# A minibinder for a Bacteroidota anti-sigma factor antagonist

The starting design is an 81-residue helical minibinder that lays two helices against its target, an anti-sigma factor antagonist from Bacteroidota.

Target: MDFNYNISNKGNYAIVEMSGNLIDKNQATPLLEDIQALIDKGINSFVISMENFRYLNSNGLNVLVNILTKSRKNGGDTTICCISDKIKELLIITKLNTVFTITEDLPAAISQFQN

Starting design: NSKKEEKEEEKLEEFEKIKNEFINFVFDLLMEKYYGKNLEKVKKFLDEFQEEMKKAKKKGDVKEARKIKERYAKLIKELLQ

Predicted structure:
């Protein structure tokens, strides 16, 4: 109820649409299992859209880092998009923005994995 | 030797853990409390924290790293009350 996601497999990358609140790592267990299953099939690149996302704490942030790390370890990359201005500002102040590849919108994120 | 290399690796992991705990604390506190004021002072404290942690890491002084975390966590908490 508080955290929901939808995954769209595009062949050489997948789009993860996150919504709600991510404050406890256990909320993301099904997502991480689905990510691993995609990696096992050779899909190692992800676009995480946070357009409908309301709230994230440091636990939720670590879930995003986990996905990014798994992606890069397997030869892919992970891009995050549609981050609220509040979250973006906090990532910049803590310098965590240097860890992630961030784009403003979904088309920009998708363009990184096409062509 | 191998035992010395493991002890050095454990120290480096502990420095990274202390740093991550502080950053997570700051991120959570800023998410709970708005922020639009005092962010420049928070940014200054974060820069100072990182410089002091770099010095402690260079010396291998994990005890000092924990003191640095406690000191800056208190400063930021008081600032954002």
């Amino acid at each position: 109820m508080d955290f929901n996601y939808n995954i769209s497999n595009k062949g050489n990358y997948a789009i993860v649409e996150m919504s709600g609140n991510l404050i406890d790592k256990n909320q993301a267990t099904p997502l991480l299992e689905d990510i691993q299953a995609l990696i096992d099939k050779g899909i190692n690149s992800f676009v995480i859209s946070m357009e409908n996302f309301r709230y994230l704490n440091s636990n939720g942030l670590n879930v995003l880092v986990n996905i990014l790390t798994k992606s890069r370890k397997n030869g892919g990359d992970t891009t995050i998009c549609c981050i609220s201005d509040k979250i973006k500002e906090l990532l910049i102040i803590t310098k965590l923005n240097t860890v992630f590849t961030i784009t403003e919108d979904l088309p920009a994120a998708i363009s990184q994995f096409q062509n | 030797n191998s035992k010395k290399e493991e002890k050095e690796e454990e120290k480096l992991e502990e420095f990274e853990k202390i740093k991550n705990e502080f950053i997570n604390f700051v991120f959570d506190l800023l998410m709970e409390k708005y922020y639009g004021k005092n962010l420049e002072k928070v940014k200054k404290f974060l820069d100072e924290f990182q410089e002091e942690m770099k010095k402690a890491k260079k010396k291998g002084d994990v005890k000092e790293a924990r003191k640095i975390k406690e000191r800056y966590a208190k400063l930021i908490k008081e600032l954002l009350q």

On the binder's first helix, Ile23, Phe27, Leu30 and Met31 cover a largely hydrophobic patch around target Leu61 and Leu90, while Asp28 hydrogen-bonds to target Ser58. On its second, Leu39 and Leu46 flank target Ile93, and Asp47 forms a salt bridge with target Lys95.

All structures and effects on binding here are computed estimates, not measurements.

## The hydrophobic centre

Q: Do I23A, F27V and L30A push affinity up or down?

A: Down, the prediction says. These first-helix edits shrink side chains that covered target Leu61, Leu90 and Leu96. The candidate cannot be placed reliably, plausibly because it buries too little hydrophobic surface.

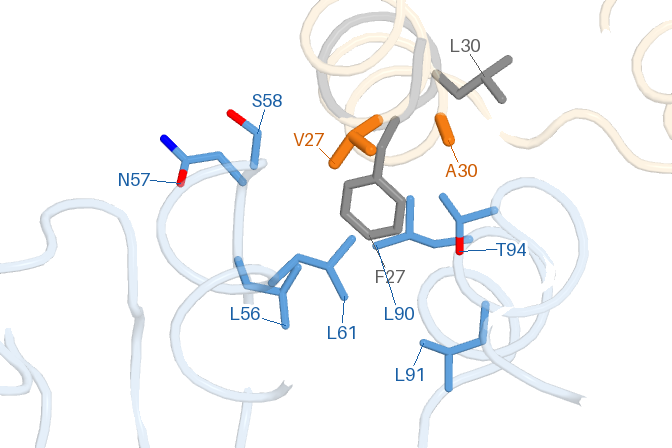
F27V and L30A near target Leu61 and Leu90, with old side chains gray, new ones orange and target residues blue. Only one of the repeated predictions is pictured each time, with dashes for its possible hydrogen bonds; a bond that most other predictions lack is treated as absent in the text.

Q: Are L30S, M31Y and L39G likely to reinforce the interaction?

A: No, they are expected to undermine it badly, leaving the fit uncertain. Serine and glycine probably cannot replace the leucines against target Leu90 and Ile93, and glycine may also loosen the second helix.

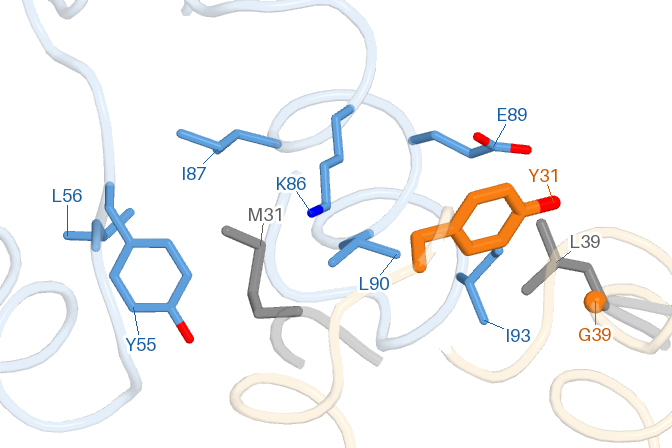
M31Y and L39G, laid onto the earlier design's pose, near target Tyr55, Leu90 and Ile93.

Q: Is the M31F, Y35M, L46R candidate a stronger binder than the start?

A: No, it is predicted to be far weaker. No dependable placement emerges, but arginine may be costly where binder Leu46 met target Ile93 and Thr94, since burying a charge is unfavorable.

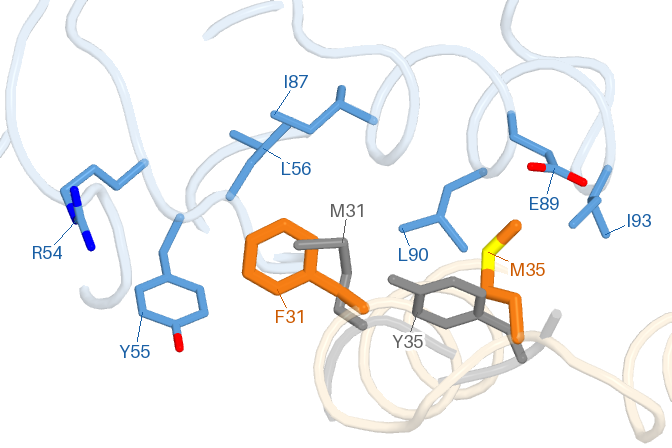
M31F and Y35M near target Tyr55, Glu89 and Leu90.

Q: Which way do N24M, Y35F and L46F move affinity?

A: Down, as modelled. The binder gives up an amide beside target Ser58 and a loop hydroxyl near target Lys86. With the arrangement unresolved, no single edit can be blamed.

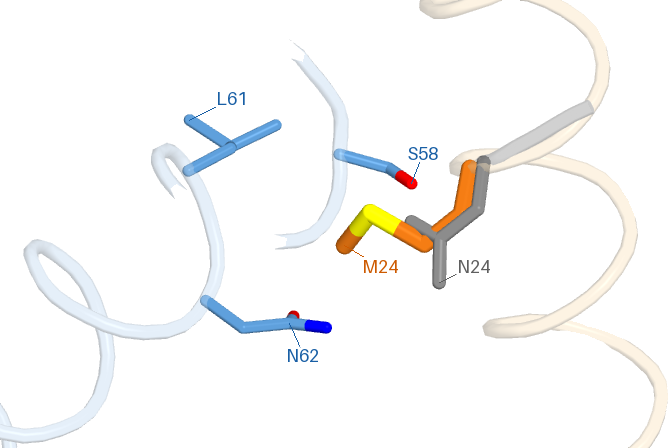
N24M near target Ser58 and Asn62.

Q: Should M31L and L46F reinforce binding?

A: No, predicted binding weakens. Both sites stay hydrophobic, one originally facing target Tyr55 and Leu90, the other target Ile93. Shape may matter, but there are no trustworthy new contacts to explain it.

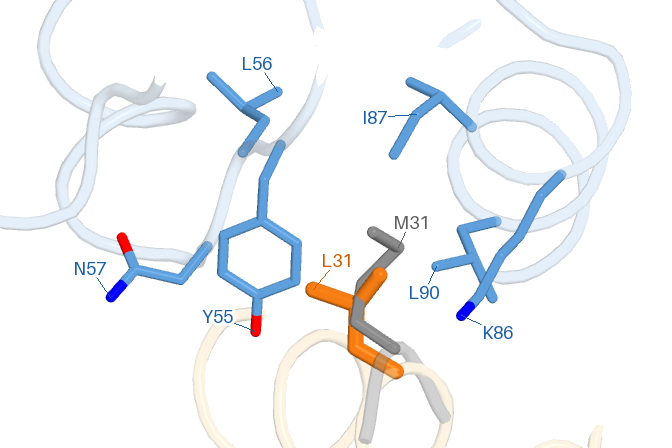
M31L near target Tyr55, Lys86 and Leu90.

## The pocket beside target Leu61

Q: Does the F27L, Q50L candidate bind more strongly than the start?

A: No, far more weakly in the prediction, and its position is unclear. Leucine probably fills less of the space between target Leu56, Leu61 and Leu90 than the ring did. Binder Gln50 had no steady partner, though its edit may contribute.

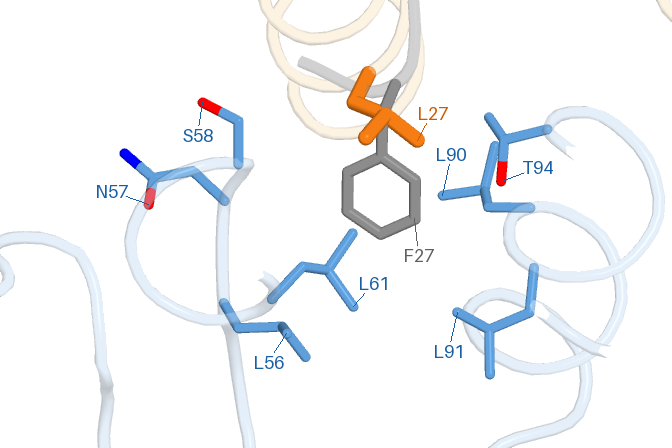
F27L near target Leu56, Leu61 and Leu90.

Q: Would you expect F27W, L46F and L75K to raise or lower affinity?

A: They raise predicted affinity, and this becomes the best design so far. Binder Trp27 reaches target Ile87 and Leu91 and hydrogen-bonds to the backbone of target Leu56, which a phenylalanine ring cannot do. Binder Phe46 lies against target Thr94 and Lys95, while third-helix Lys75 makes no lasting contact. Binder Asn24 also gains a hydrogen bond to target Asn62. Tryptophan is a plausible contributor, but no candidate isolates it.

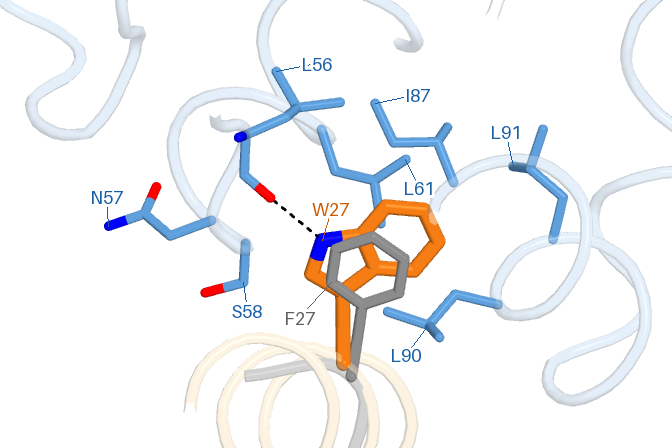
F27W near target Leu56, Ile87 and Leu91.

Q: Is the interaction likely to be strengthened by W27Y and D28H?

A: No, the computed interaction is much poorer, with no settled fit. The edits replace the first-helix side chains that hydrogen-bonded to target Leu56 and Ser58. Tyrosine and histidine can form such bonds, but presumably lack the geometry here.

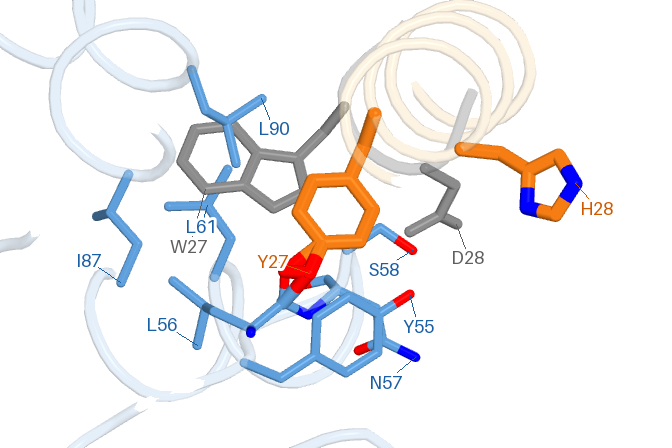
W27Y and D28H near target Leu56 and Ser58.

## Along the target helix bearing Ile93

Q: Is the L30A, Y34K, E78K candidate stronger than the best design so far?

A: Yes, it is predicted to be stronger, and all three edits carry forward. Binder Ala30 still touches target Leu90, and the backbones of binder Ala30 and Lys33 now hydrogen-bond to target Lys86, perhaps because alanine allows a closer approach. Neither new lysine, in the loop or third helix, has a steady target partner.

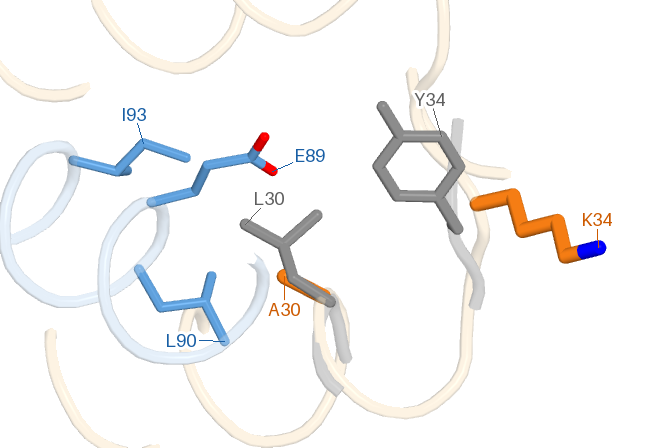
L30A and Y34K near target Glu89, Leu90 and Ile93.

Q: Do Y35F, D47E and Q50R send affinity up or down?

A: Down, by prediction. Without its hydroxyl, binder residue 35 loses the hydrogen bond it had acquired with target Glu89. Binder Glu47 keeps the charge but not the salt bridge to target Lys95, and Arg50 puts a like charge near that lysine. Any of these could hurt.

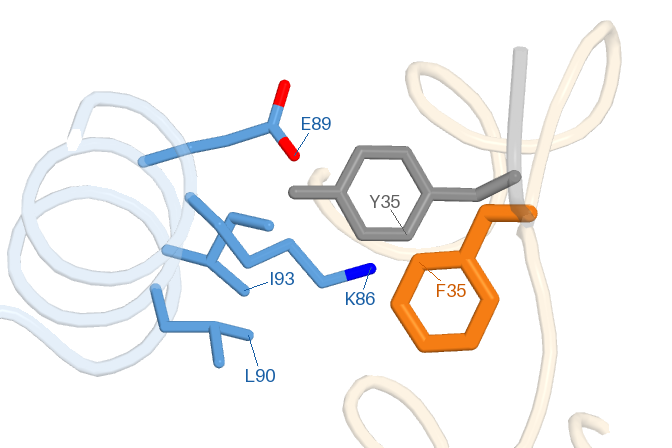
Y35F near target Lys86 and Glu89.

Q: Are V42F and K43F likely to reinforce binding?

A: No, modelled binding falls sharply. Both second-helix positions still meet target Ile93, and the ring at 43 adds target Ile92, so the contacts do not explain the loss.

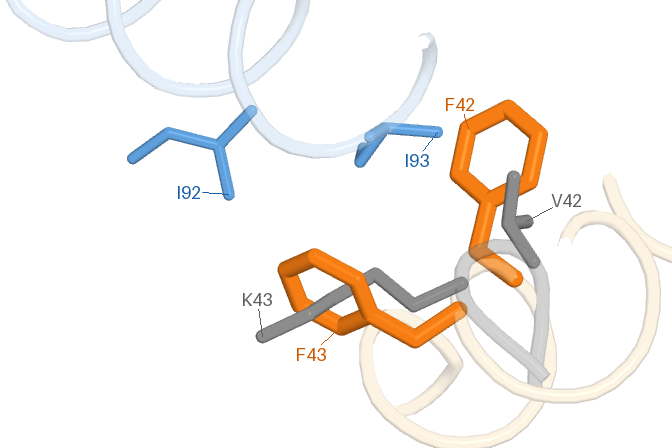
V42F and K43F near target Ile92 and Ile93.

Q: Do A30Y and K43I make a stronger binder?

A: No, a far weaker one is predicted. Binder Tyr30 spreads along the target helix and hydrogen-bonds to its Glu89, while binder Ile43 only grazes target Ile93. The backbone bonds to target Lys86 vanish, as does binder Tyr35's bond to target Glu89, suggesting that the ring displaces useful interactions.

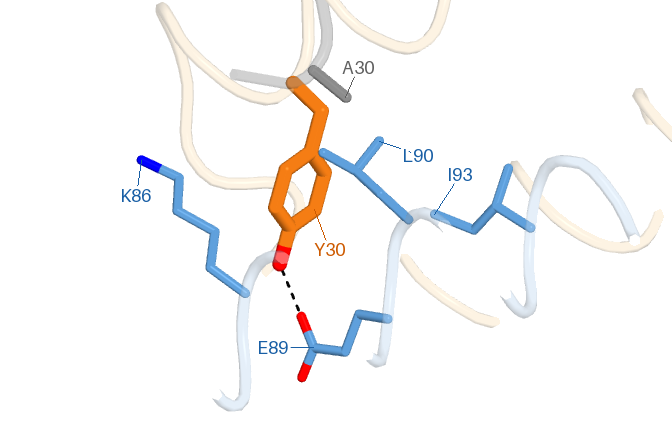
A30Y near target Lys86, Glu89 and Leu90.

Q: What is your guess for V26I, V42I and Q50M: up or down?

A: Neither, it seems: predicted affinity is about level, and the edits are not kept. Binder residue 26 still skims target Ile93, residue 42 eases away from it, and residue 50 leaves target Lys95. These contacts appear peripheral.

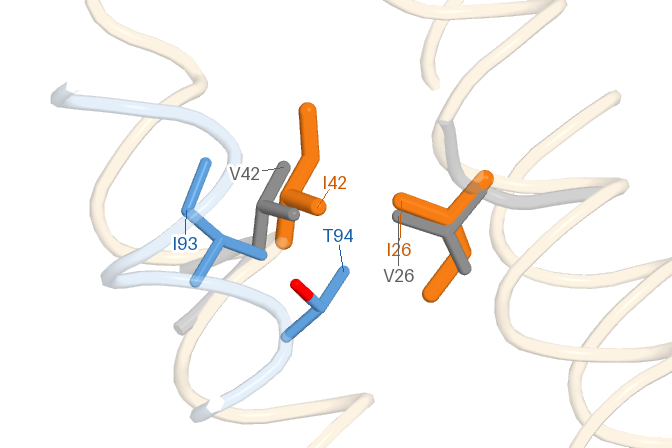
V26I and V42I near target Ile93 and Thr94.

## Around the rim

Q: Will N24Y, D28T and F46S reinforce the interaction?

A: No, a large loss is expected, and the binder finds no convincing seat. The edits probably disrupt hydrogen bonds to target Ser58 and Asn62, and they remove the ring covering target Ile93, Thr94 and Lys95.

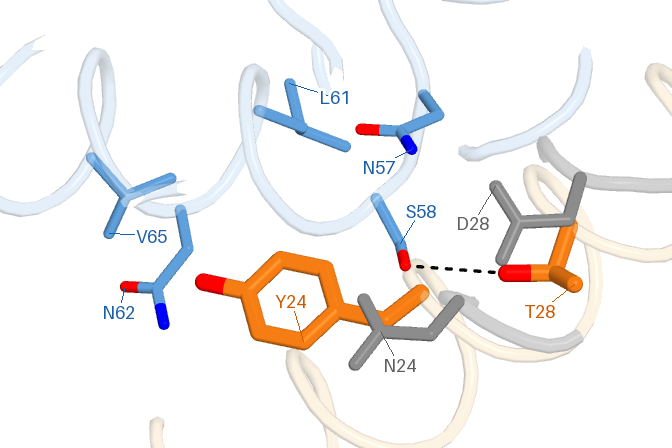
N24Y and D28T near target Ser58 and Asn62.

Q: Is the I23T, Y35F, D47W candidate stronger than the best design so far?

A: No, it is computed to be much weaker. Binder Thr23 still meets target Thr94, but the hydrogen bond to target Glu89 and salt bridge to target Lys95 disappear, and binder Phe46 loses contacts. A new bond from binder Trp47 to the backbone of target Ile93 apparently cannot compensate.

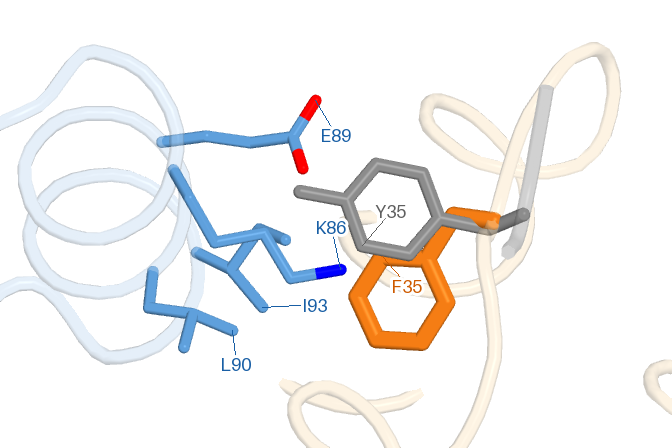
Y35F near target Glu89 and Ile93.

Q: Do M31L and Y35I push affinity up or down?

A: Up, in the prediction, making this the best design so far. Binder Leu31 keeps methionine's partners and adds target Asn57. In the loop, binder Ile35 rests against target Glu89 without a hydrogen bond, so that bond seems dispensable. M31L also appeared in a losing candidate, so its surroundings or companion edit probably matter.

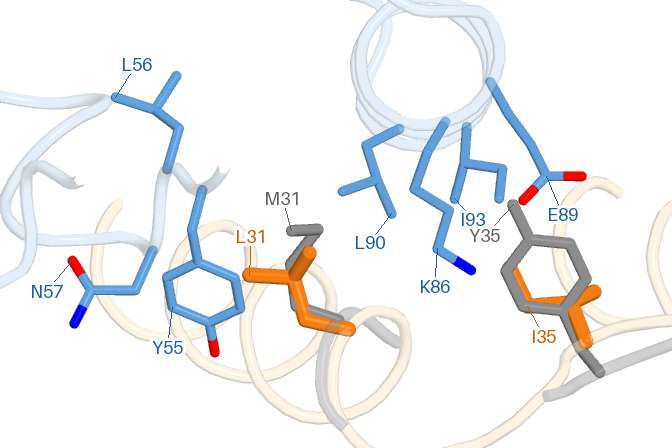
M31L and Y35I near target Tyr55, Asn57 and Glu89.

Q: Are I23V, D47S and R71K likely to reinforce binding?

A: No, predicted binding stays about the same, and they are not kept. Binder Val23 still meets target Thr94, and third-helix Lys71 has no steady contact. Binder Ser47 hydrogen-bonds to target Lys95, perhaps standing in for the salt bridge.

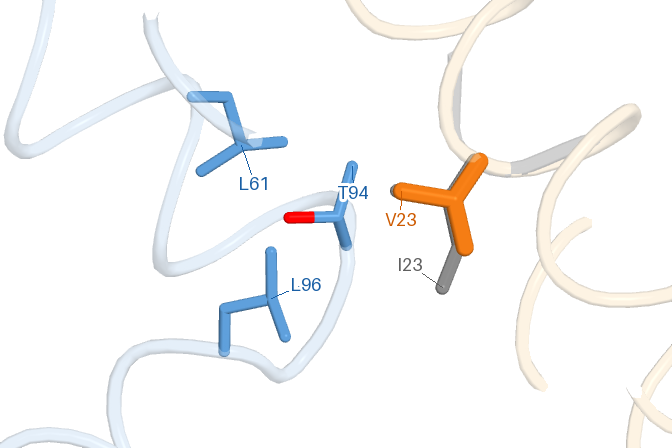
I23V near target Thr94 and Leu96.

## The whole interface

The best design overall carries F27W, L30A, M31L, Y34K, Y35I, L46F, L75K and E78K, and is predicted to bind far better than the start.

Final design: NSKKEEKEEEKLEEFEKIKNEFINFVWDLALEKKIGKNLEKVKKFFDEFQEEMKKAKKKGDVKEARKIKERYAKKIKKLLQ

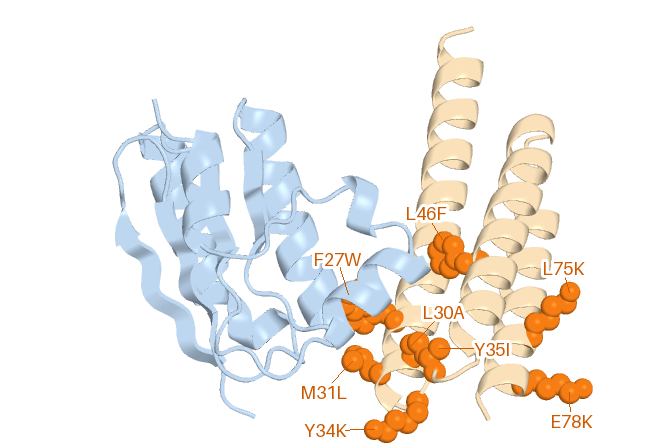
The final complex, with the target pale blue, the binder pale orange and side chains that differ from the start as orange spheres.

On the binder's first helix, the predictions favor tryptophan at 27, which fills the space between target Leu61 and Leu90 while bonding to the target backbone. Beside it they favor Asn24 and Asp28 as short polar partners for target Asn62 and Ser58, a small residue at 30, and leucine at 31 together with isoleucine at loop position 35.

On the second helix, they favor aliphatic side chains at 39 and 42 and phenylalanine at 46 around target Ile93, plus a short polar or acidic residue at 47 for target Lys95.

They disfavor smaller residues at 27, aromatic bulk at 30, 42, 43 or 47, and polar or charged residues at 46. Because every candidate combines edits, each of these preferences is an inference.